# Reshaping a nanobody against the chemotaxis phosphatase CheX

The target, CheX from Hydrogenimonas thermophila: MKDIIILSVKEYSDIYFSEDIEIVEKIEFEKCKCVKILLSGAKNFFLVLRVSDESLTKMSKKLFGIVNEDMKIDLIKEMLNIIAGNIQTKLNKGYELSLPILCDKCKVKNGLFFKNSILEIAVSIQKQ

The starting nanobody: EVQLVESGGGLVQAGGSLRLSCVASGITLSKAFTAWYRQPPGNERDWVATITDGSTYYADSVKGRFTVSRDNAKNTLYLQMNSLEPEDTATYYCWDGKYGIWGQGTLVTVSS

The site on CheX is mostly helical. A hydrophobic patch around Phe64, Ile66, Met71 and Leu75 adjoins the acidic Asp70, Asp74 and Glu78, and the surface continues toward Asn81, Ile82, Ile15 and Tyr16. The nanobody covers Phe64 with Phe33, Trp47, Thr50 and Trp95, while its CDR2 loop meets target Asp74 and its CDR3 loop meets target Tyr16.

Every structure and outcome here comes from computation, with no assay behind it. Each variant is built on the current lead, the best design so far, and compared with it. Numbering runs sequentially along each chain and follows no antibody scheme.

## The CDR2 and CDR3 sides of the site

The first variant is D53V/S55T/K98G. In the nanobody, Asp53 has no lasting contact, Ser55 hydrogen-bonds to target Asp74, and the backbone of Lys98 bonds to target Tyr16. Together the swaps are predicted to weaken binding, so the starting design stays. The variant cannot be placed reliably on CheX, which leaves the cause open, though a flexible glycine may loosen CDR3.

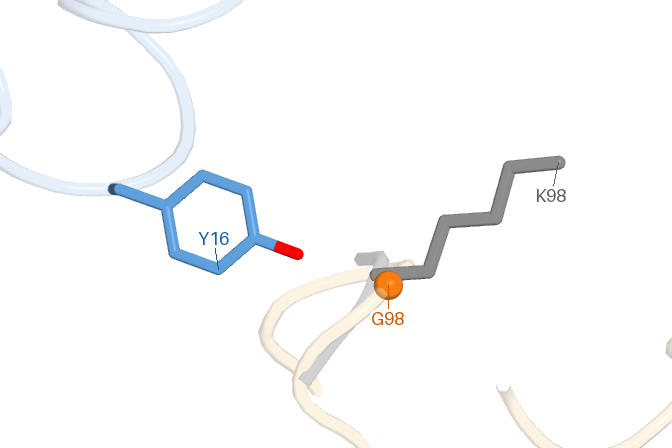
K98G beside target Tyr16, with the variant laid onto the earlier pose (old side chain gray, new orange, target residues blue). Here and below, any dashes link polar atoms that lie close in one sampled model; a bond that most other predictions lack is treated as absent in the text.

G97V/K98Y changes neighboring CDR3 residues that both reach target Tyr16 through backbone hydrogen bonds. The pair is predicted to strengthen binding greatly, and this variant becomes the current lead. The backbone bonds survive, Val97 now rests against target Glu78, and Tyr98 lies across Glu78, Asn81 and Ile82. Elsewhere, binder Tyr57 gains contacts with target Asn68 and the Met71 backbone, while binder Trp47 leaves Met71. The new side chains probably help by covering more of the helix, although this variant cannot separate their contributions.

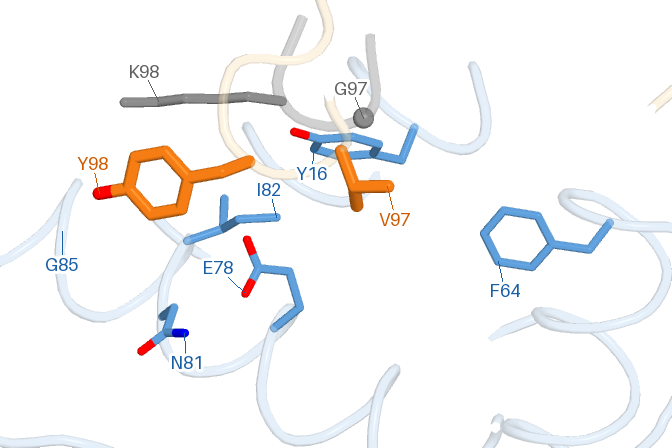
G97V/K98Y among target Tyr16, Glu78, Asn81 and Ile82.

Next comes Y57F/V97G. Binder Tyr57 lies against target Asn68, Asp70 and Met71, and it hydrogen-bonds to Asp74 and to the backbones of Asp70 and Met71. Val97 touches target Glu78 and bonds to Tyr16. Predicted binding weakens sharply, and the swaps are dropped. No dependable pose emerges, and the loss of the hydroxyl, the valine side chain or both could be responsible.

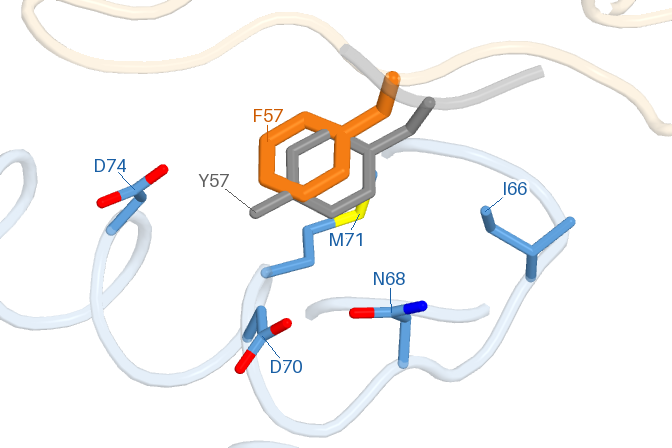
Y57F with target Ile66, Asn68, Asp70, Met71 and Asp74.

Y57F alone keeps the aromatic ring but removes the hydroxyl from the tyrosine that bonds to target Asp70, Met71 and Asp74. This too is predicted to weaken binding greatly, and Tyr57 stays. Although the variant's placement is uncertain, the swap isolates a single chemical group. The hydroxyl likely anchors CDR2 through hydrogen bonds that a bare ring cannot make.

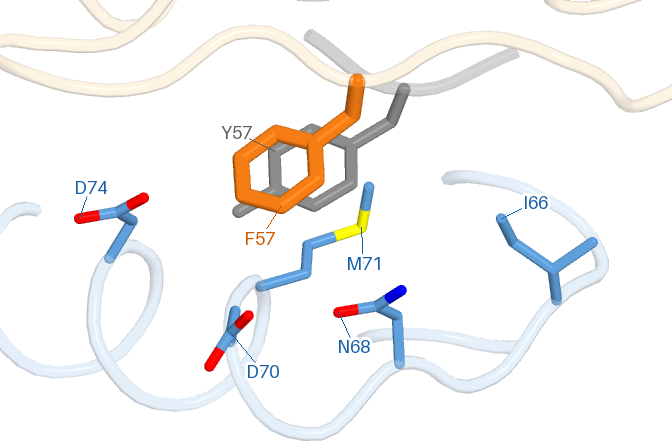
The lone Y57F swap near target Asp70, Met71 and Asp74.

In S55N/V97G, the first swap replaces a serine that only grazes target Asp74, and the second removes the valine side chain from beside target Glu78. Predicted binding is essentially unchanged, so the current lead is kept. Asn55 forms a hydrogen bond to Asp74, while Gly97 keeps the backbone bond to target Tyr16 but loses Glu78. Binder Tyr57 also slips off target Asn68. A gain and a loss may be cancelling, or both swaps may matter little.

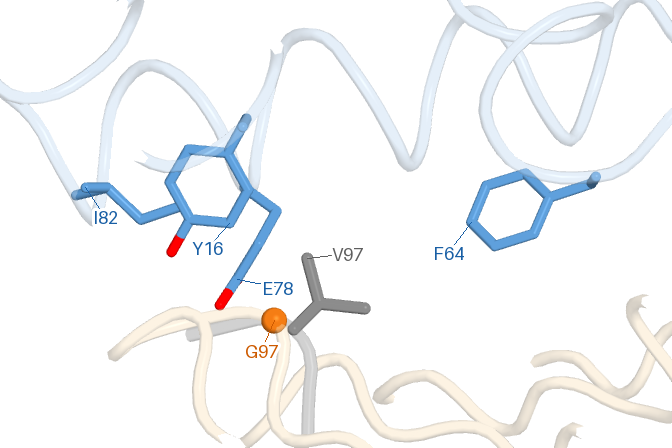
V97G with target Tyr16, Phe64, Glu78 and Ile82.

## Around target Phe64 and Glu78

F33I alters the CDR1 ring that sits against target Phe64, Asp74 and Glu78. The swap is predicted to weaken binding substantially and is not kept. Ile33 still reaches Phe64 and Glu78 but trades Asp74 for Leu75. Binder Thr50 gains contact with Phe64, and binder Val97 loses Glu78. With so much packing retained, the contacts explain little, but a flat ring plausibly fits here better than a branched chain.

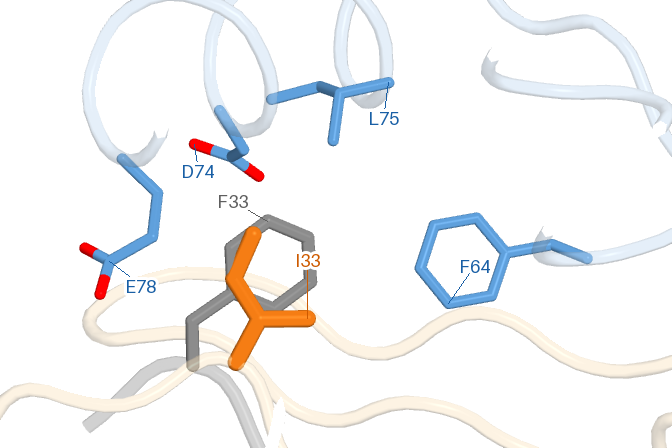
F33I amid target Phe64, Asp74, Leu75 and Glu78.

V97G now appears by itself, replacing the valine that contacts target Glu78 and Tyr16. The result is a large predicted weakening, and the valine remains. Gly97 preserves the backbone bond to Tyr16, but neither it nor its neighbor Tyr98 now packs against Glu78. Valine may therefore steady the loop and position the tyrosine. Since S55N/V97G holds level, Asn55 appears to compensate for the glycine in that variant.

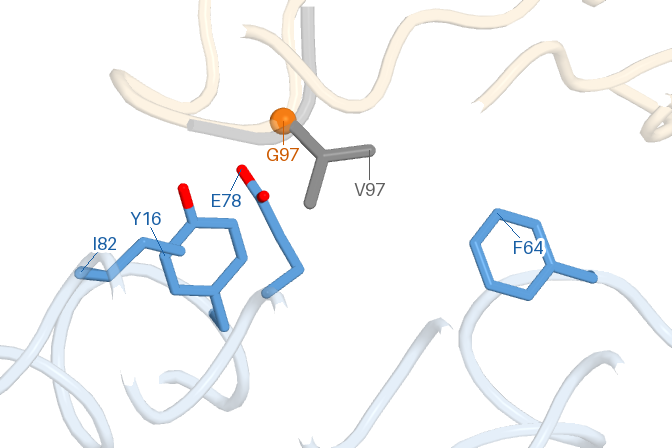
The lone V97G swap near target Tyr16, Phe64, Glu78 and Ile82.

## Along the target helix from Asp70 to Ile82

S55G/Y57S shrinks both Ser55, which brushes target Asp74, and Tyr57, which bonds to target Asp70, Met71 and Asp74. Binding is predicted to weaken severely, and the variant is set aside. It has no trustworthy pose to inspect. Serine offers a hydroxyl at position 57, but it is probably too short to reach the tyrosine's partners.

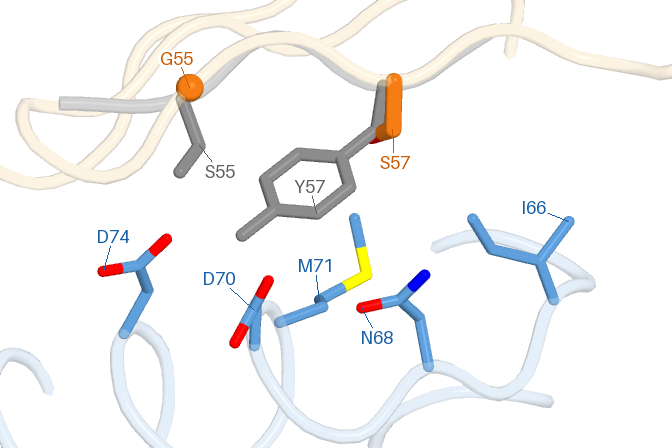
S55G/Y57S laid onto the earlier pose, near target Asp70, Met71 and Asp74.

S55D/Y57S/Y98E changes the same CDR2 pair along with Tyr98, which covers target Glu78, Asn81 and Ile82. This combination is also predicted to weaken binding greatly, leaving the current lead in place. No clear pose results. Both tyrosine rings are gone, and the new carboxylates would lie near target Asp74 and Glu78, where like charges could repel.

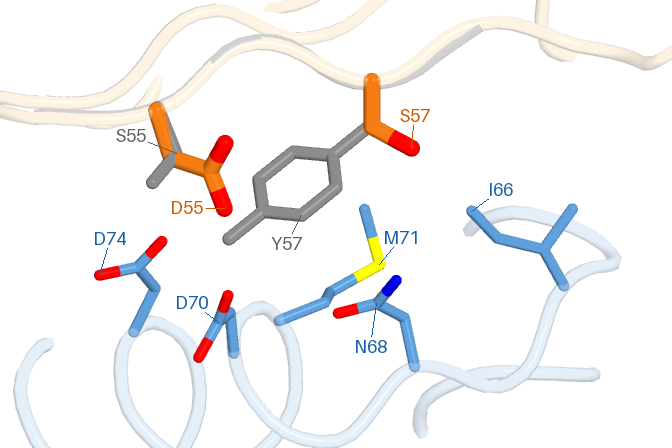
S55D and Y57S superimposed on the earlier pose, with target Asp70, Met71 and Asp74.

Y98R puts a positive charge in place of the ring lying on target Glu78, Asn81 and Ile82. A steep weakening of binding is predicted, so Tyr98 is retained. Arg98 keeps the backbone bond to target Tyr16 but loses the helix packing and forms no salt bridge with Glu78. This spot seems to reward a broad ring more than an opposite charge.

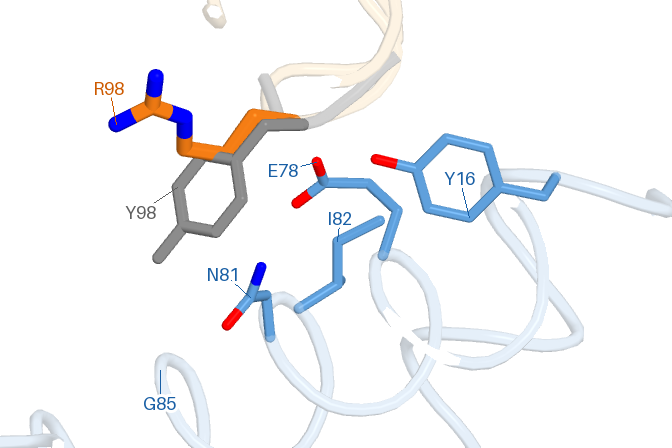
Y98R facing target Tyr16, Glu78, Asn81 and Ile82.

Y57W/V97T/Y99S spans both loops. Beforehand, binder Tyr57 bonds to target Asp70, Met71 and Asp74, binder Val97 meets Glu78 and Tyr16, and binder Tyr99 skims Tyr16. The swaps are predicted to weaken binding markedly, and none is carried forward. Without a settled pose the blame cannot be divided, though tryptophan is bulkier than tyrosine and lacks the hydroxyl implicated by Y57F.

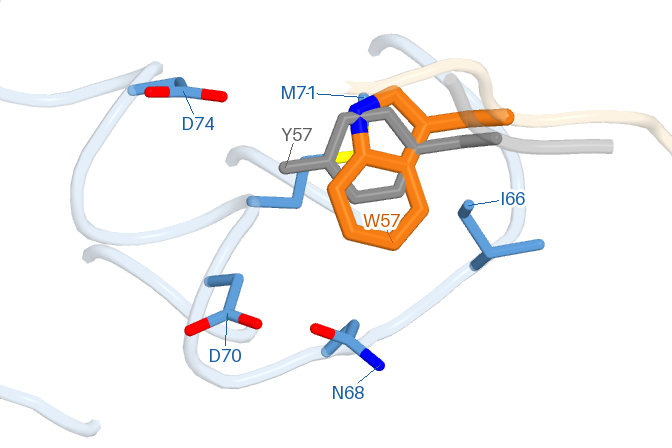
Y57W next to target Ile66, Asn68, Asp70, Met71 and Asp74.

## CDR3 and the edge at target Tyr16

G100N adds a side chain where CDR3 makes only glancing contact with target Tyr16. It is predicted to strengthen binding by a wide margin, making this variant the current lead. Asn100 nestles against target Ile15 and Tyr16, while binder Val97 gives up its packing on Glu78. No new hydrogen bond appears, so the benefit probably comes from covering this edge of the site, and perhaps from a less flexible loop.

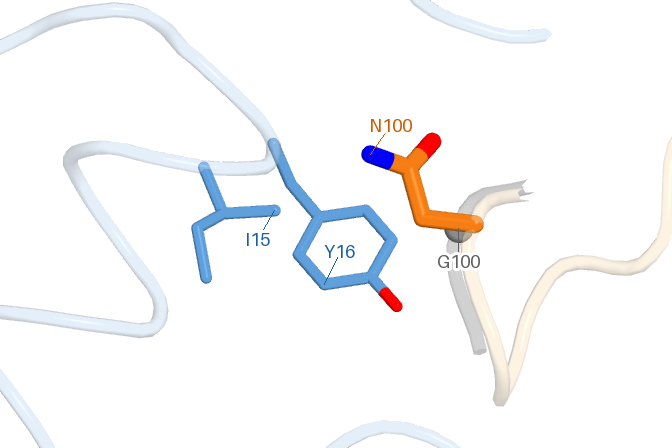
G100N alongside target Ile15 and Tyr16.

T52N/N100K replaces Thr52, which both touches and hydrogen-bonds to target Asp74, and the asparagine resting on target Ile15 and Tyr16. Predicted binding becomes far weaker, and both swaps are discarded. The variant finds no definite position on CheX. Asn52 may miss the threonine's bonding geometry, or the long, charged Lys100 may fit poorly on a largely nonpolar edge.

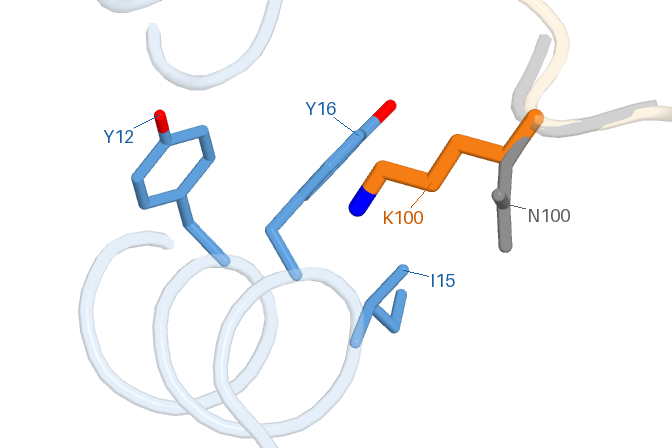
N100K laid onto the earlier pose, with target Tyr12, Ile15 and Tyr16.

Y98K restores the starting lysine in place of the tyrosine that bonds to target Tyr16 and covers Glu78, Asn81 and Ile82. The reversal is predicted to weaken binding greatly and is rejected. Lys98 only brushes Tyr16, Glu78 and Ile82. Other binder residues shift too: Ala32 gains target Glu78, Trp47 takes over target Met71 from Thr50, and Trp95 loses target Phe64. As with arginine, a flexible cation seems unable to stand in for the ring.

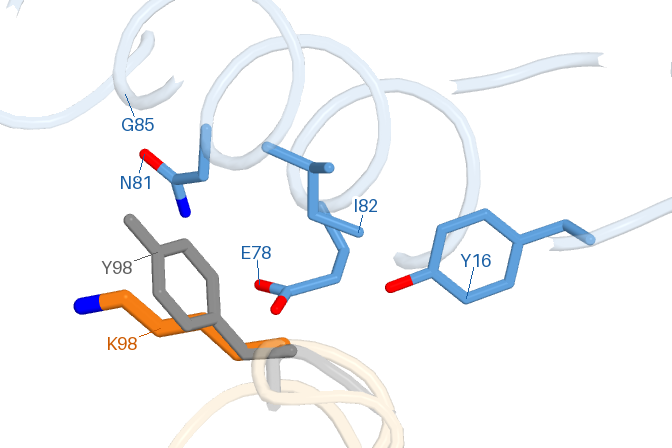
Y98K opposite target Tyr16, Glu78, Asn81 and Ile82.

## Target Asp74 and its surroundings

F33H/T52N/N100D touches all three loops. Binder Phe33 lies on target Phe64, Asp74 and Glu78, Thr52 bonds to target Asp74, and Asn100 covers target Ile15 and Tyr16. Binding is predicted to weaken heavily, so the current lead stands. The pose is too uncertain to show why. A more polar ring on the hydrophobic patch, altered bonding to Asp74 and an extra negative charge are all candidates.

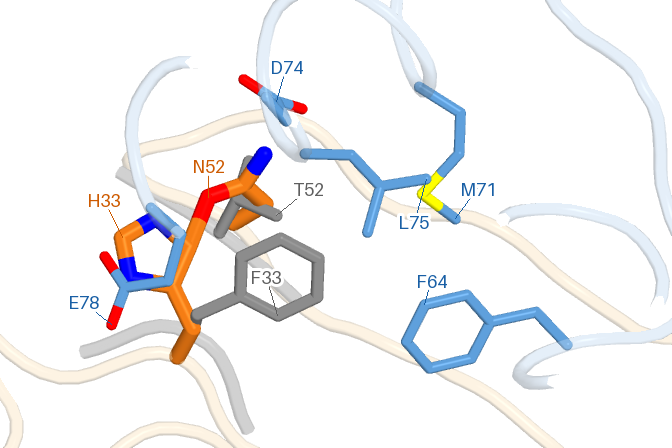
F33H and T52N overlaid on the earlier pose, among target Phe64, Met71, Asp74, Leu75 and Glu78.

K31R/T34N/S55N changes the CDR1 residues Lys31 and Thr34, neither in steady contact with CheX, along with Ser55 at the fringe of target Asp74. The set is predicted to strengthen binding, and all three swaps enter the current lead. Asn55 hydrogen-bonds to Asp74, Arg31 just reaches target Leu99, and Asn34 makes no lasting contact. The longer reach of asparagine at 55 is the likeliest explanation and agrees with S55N/V97G, but the CDR1 swaps may also contribute.

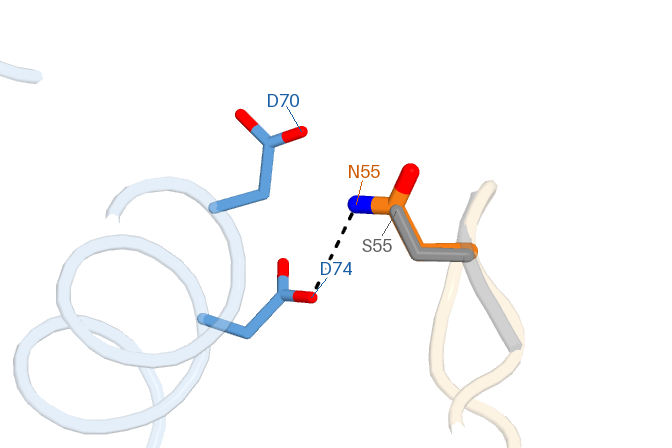
S55N beside target Asp70 and Asp74.

T52E/Y98N exchanges the threonine bonded to target Asp74 and the tyrosine spread over target Glu78, Asn81 and Ile82. The prediction is much weaker binding, and the variant goes no further. With no reliable pose, the reasons are tentative: Glu52 would bring negative charge toward Asp74, and Asn98 would cover far less of the helix.

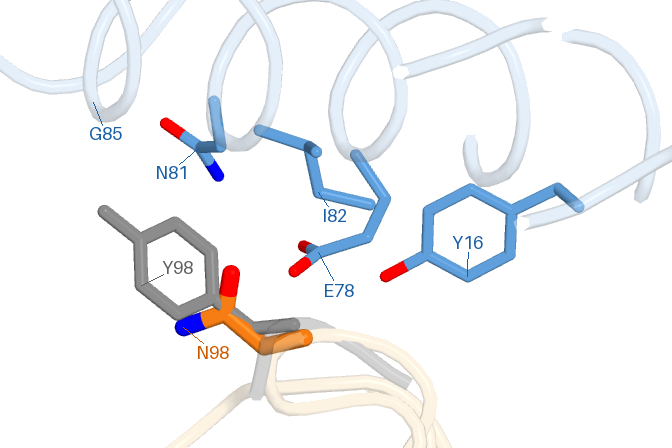
Y98N with target Tyr16, Glu78, Asn81 and Ile82.

In T50G/N55L, the outgoing threonine leans on target Met71 and the outgoing asparagine bonds to target Asp74. These swaps are predicted to weaken binding greatly, and neither is adopted. Gly50 has no steady contact, and Leu55 merely skims target Asp70 and Asp74. Binder Phe33 and Trp47 pick up Met71, but Phe33 loses target Leu75 and Tyr57 loses target Ile66. A gap at 50 and a nonpolar group beside carboxylates could each be costly.

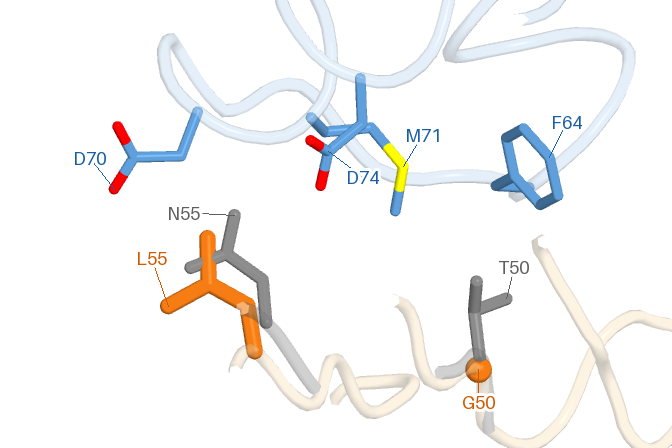
T50G/N55L near target Phe64, Asp70, Met71 and Asp74.

## The whole interface

The best design overall carries K31R/T34N/S55N/G97V/K98Y/G100N. It is predicted to bind far more strongly than the starting nanobody, and its interface is modelled with confidence.

Its sequence: EVQLVESGGGLVQAGGSLRLSCVASGITLSRAFNAWYRQPPGNERDWVATITDGNTYYADSVKGRFTVSRDNAKNTLYLQMNSLEPEDTATYYCWDVYYNIWGQGTLVTVSS

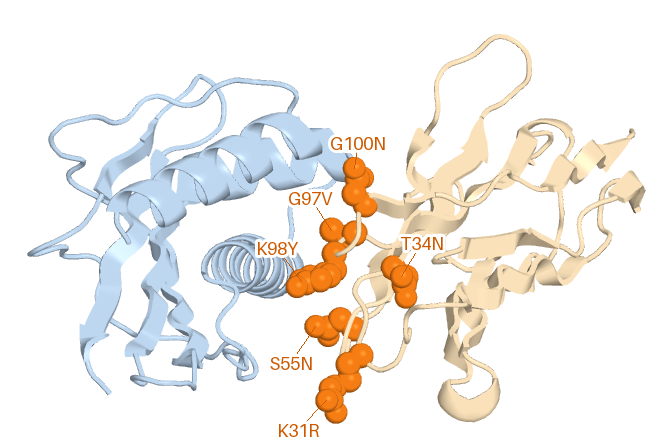
The final complex, with CheX pale blue, the nanobody pale orange and the side chains that differ from the start as orange spheres.

On the hydrophobic patch around target Phe64, the predictions favor phenylalanine over isoleucine at binder position 33. It is accompanied by Thr50 on target Met71 and by Trp47 and Tyr37, two framework residues that no variant tests. Around target Asp74, they favor neutral hydrogen-bond donors. The case is clearest for Tyr57 with its hydroxyl, while support for Thr52 and Asn55 comes from combined swaps.

In CDR3, the predictions favor a backbone bonded to target Tyr16, with valine at 97, tyrosine at 98 to cover Glu78, Asn81 and Ile82 of CheX, and asparagine at 100 against target Ile15 and Tyr16. They disfavor removing the hydroxyl at 57, returning to glycine at 97 without compensation, and trading the ring at 98 for a positive charge. Added acidic residues also fare poorly, though always alongside other swaps. Acidic as this site is, the computed preference is for uncharged side chains that fit its surface closely and reach its hydrogen-bond acceptors.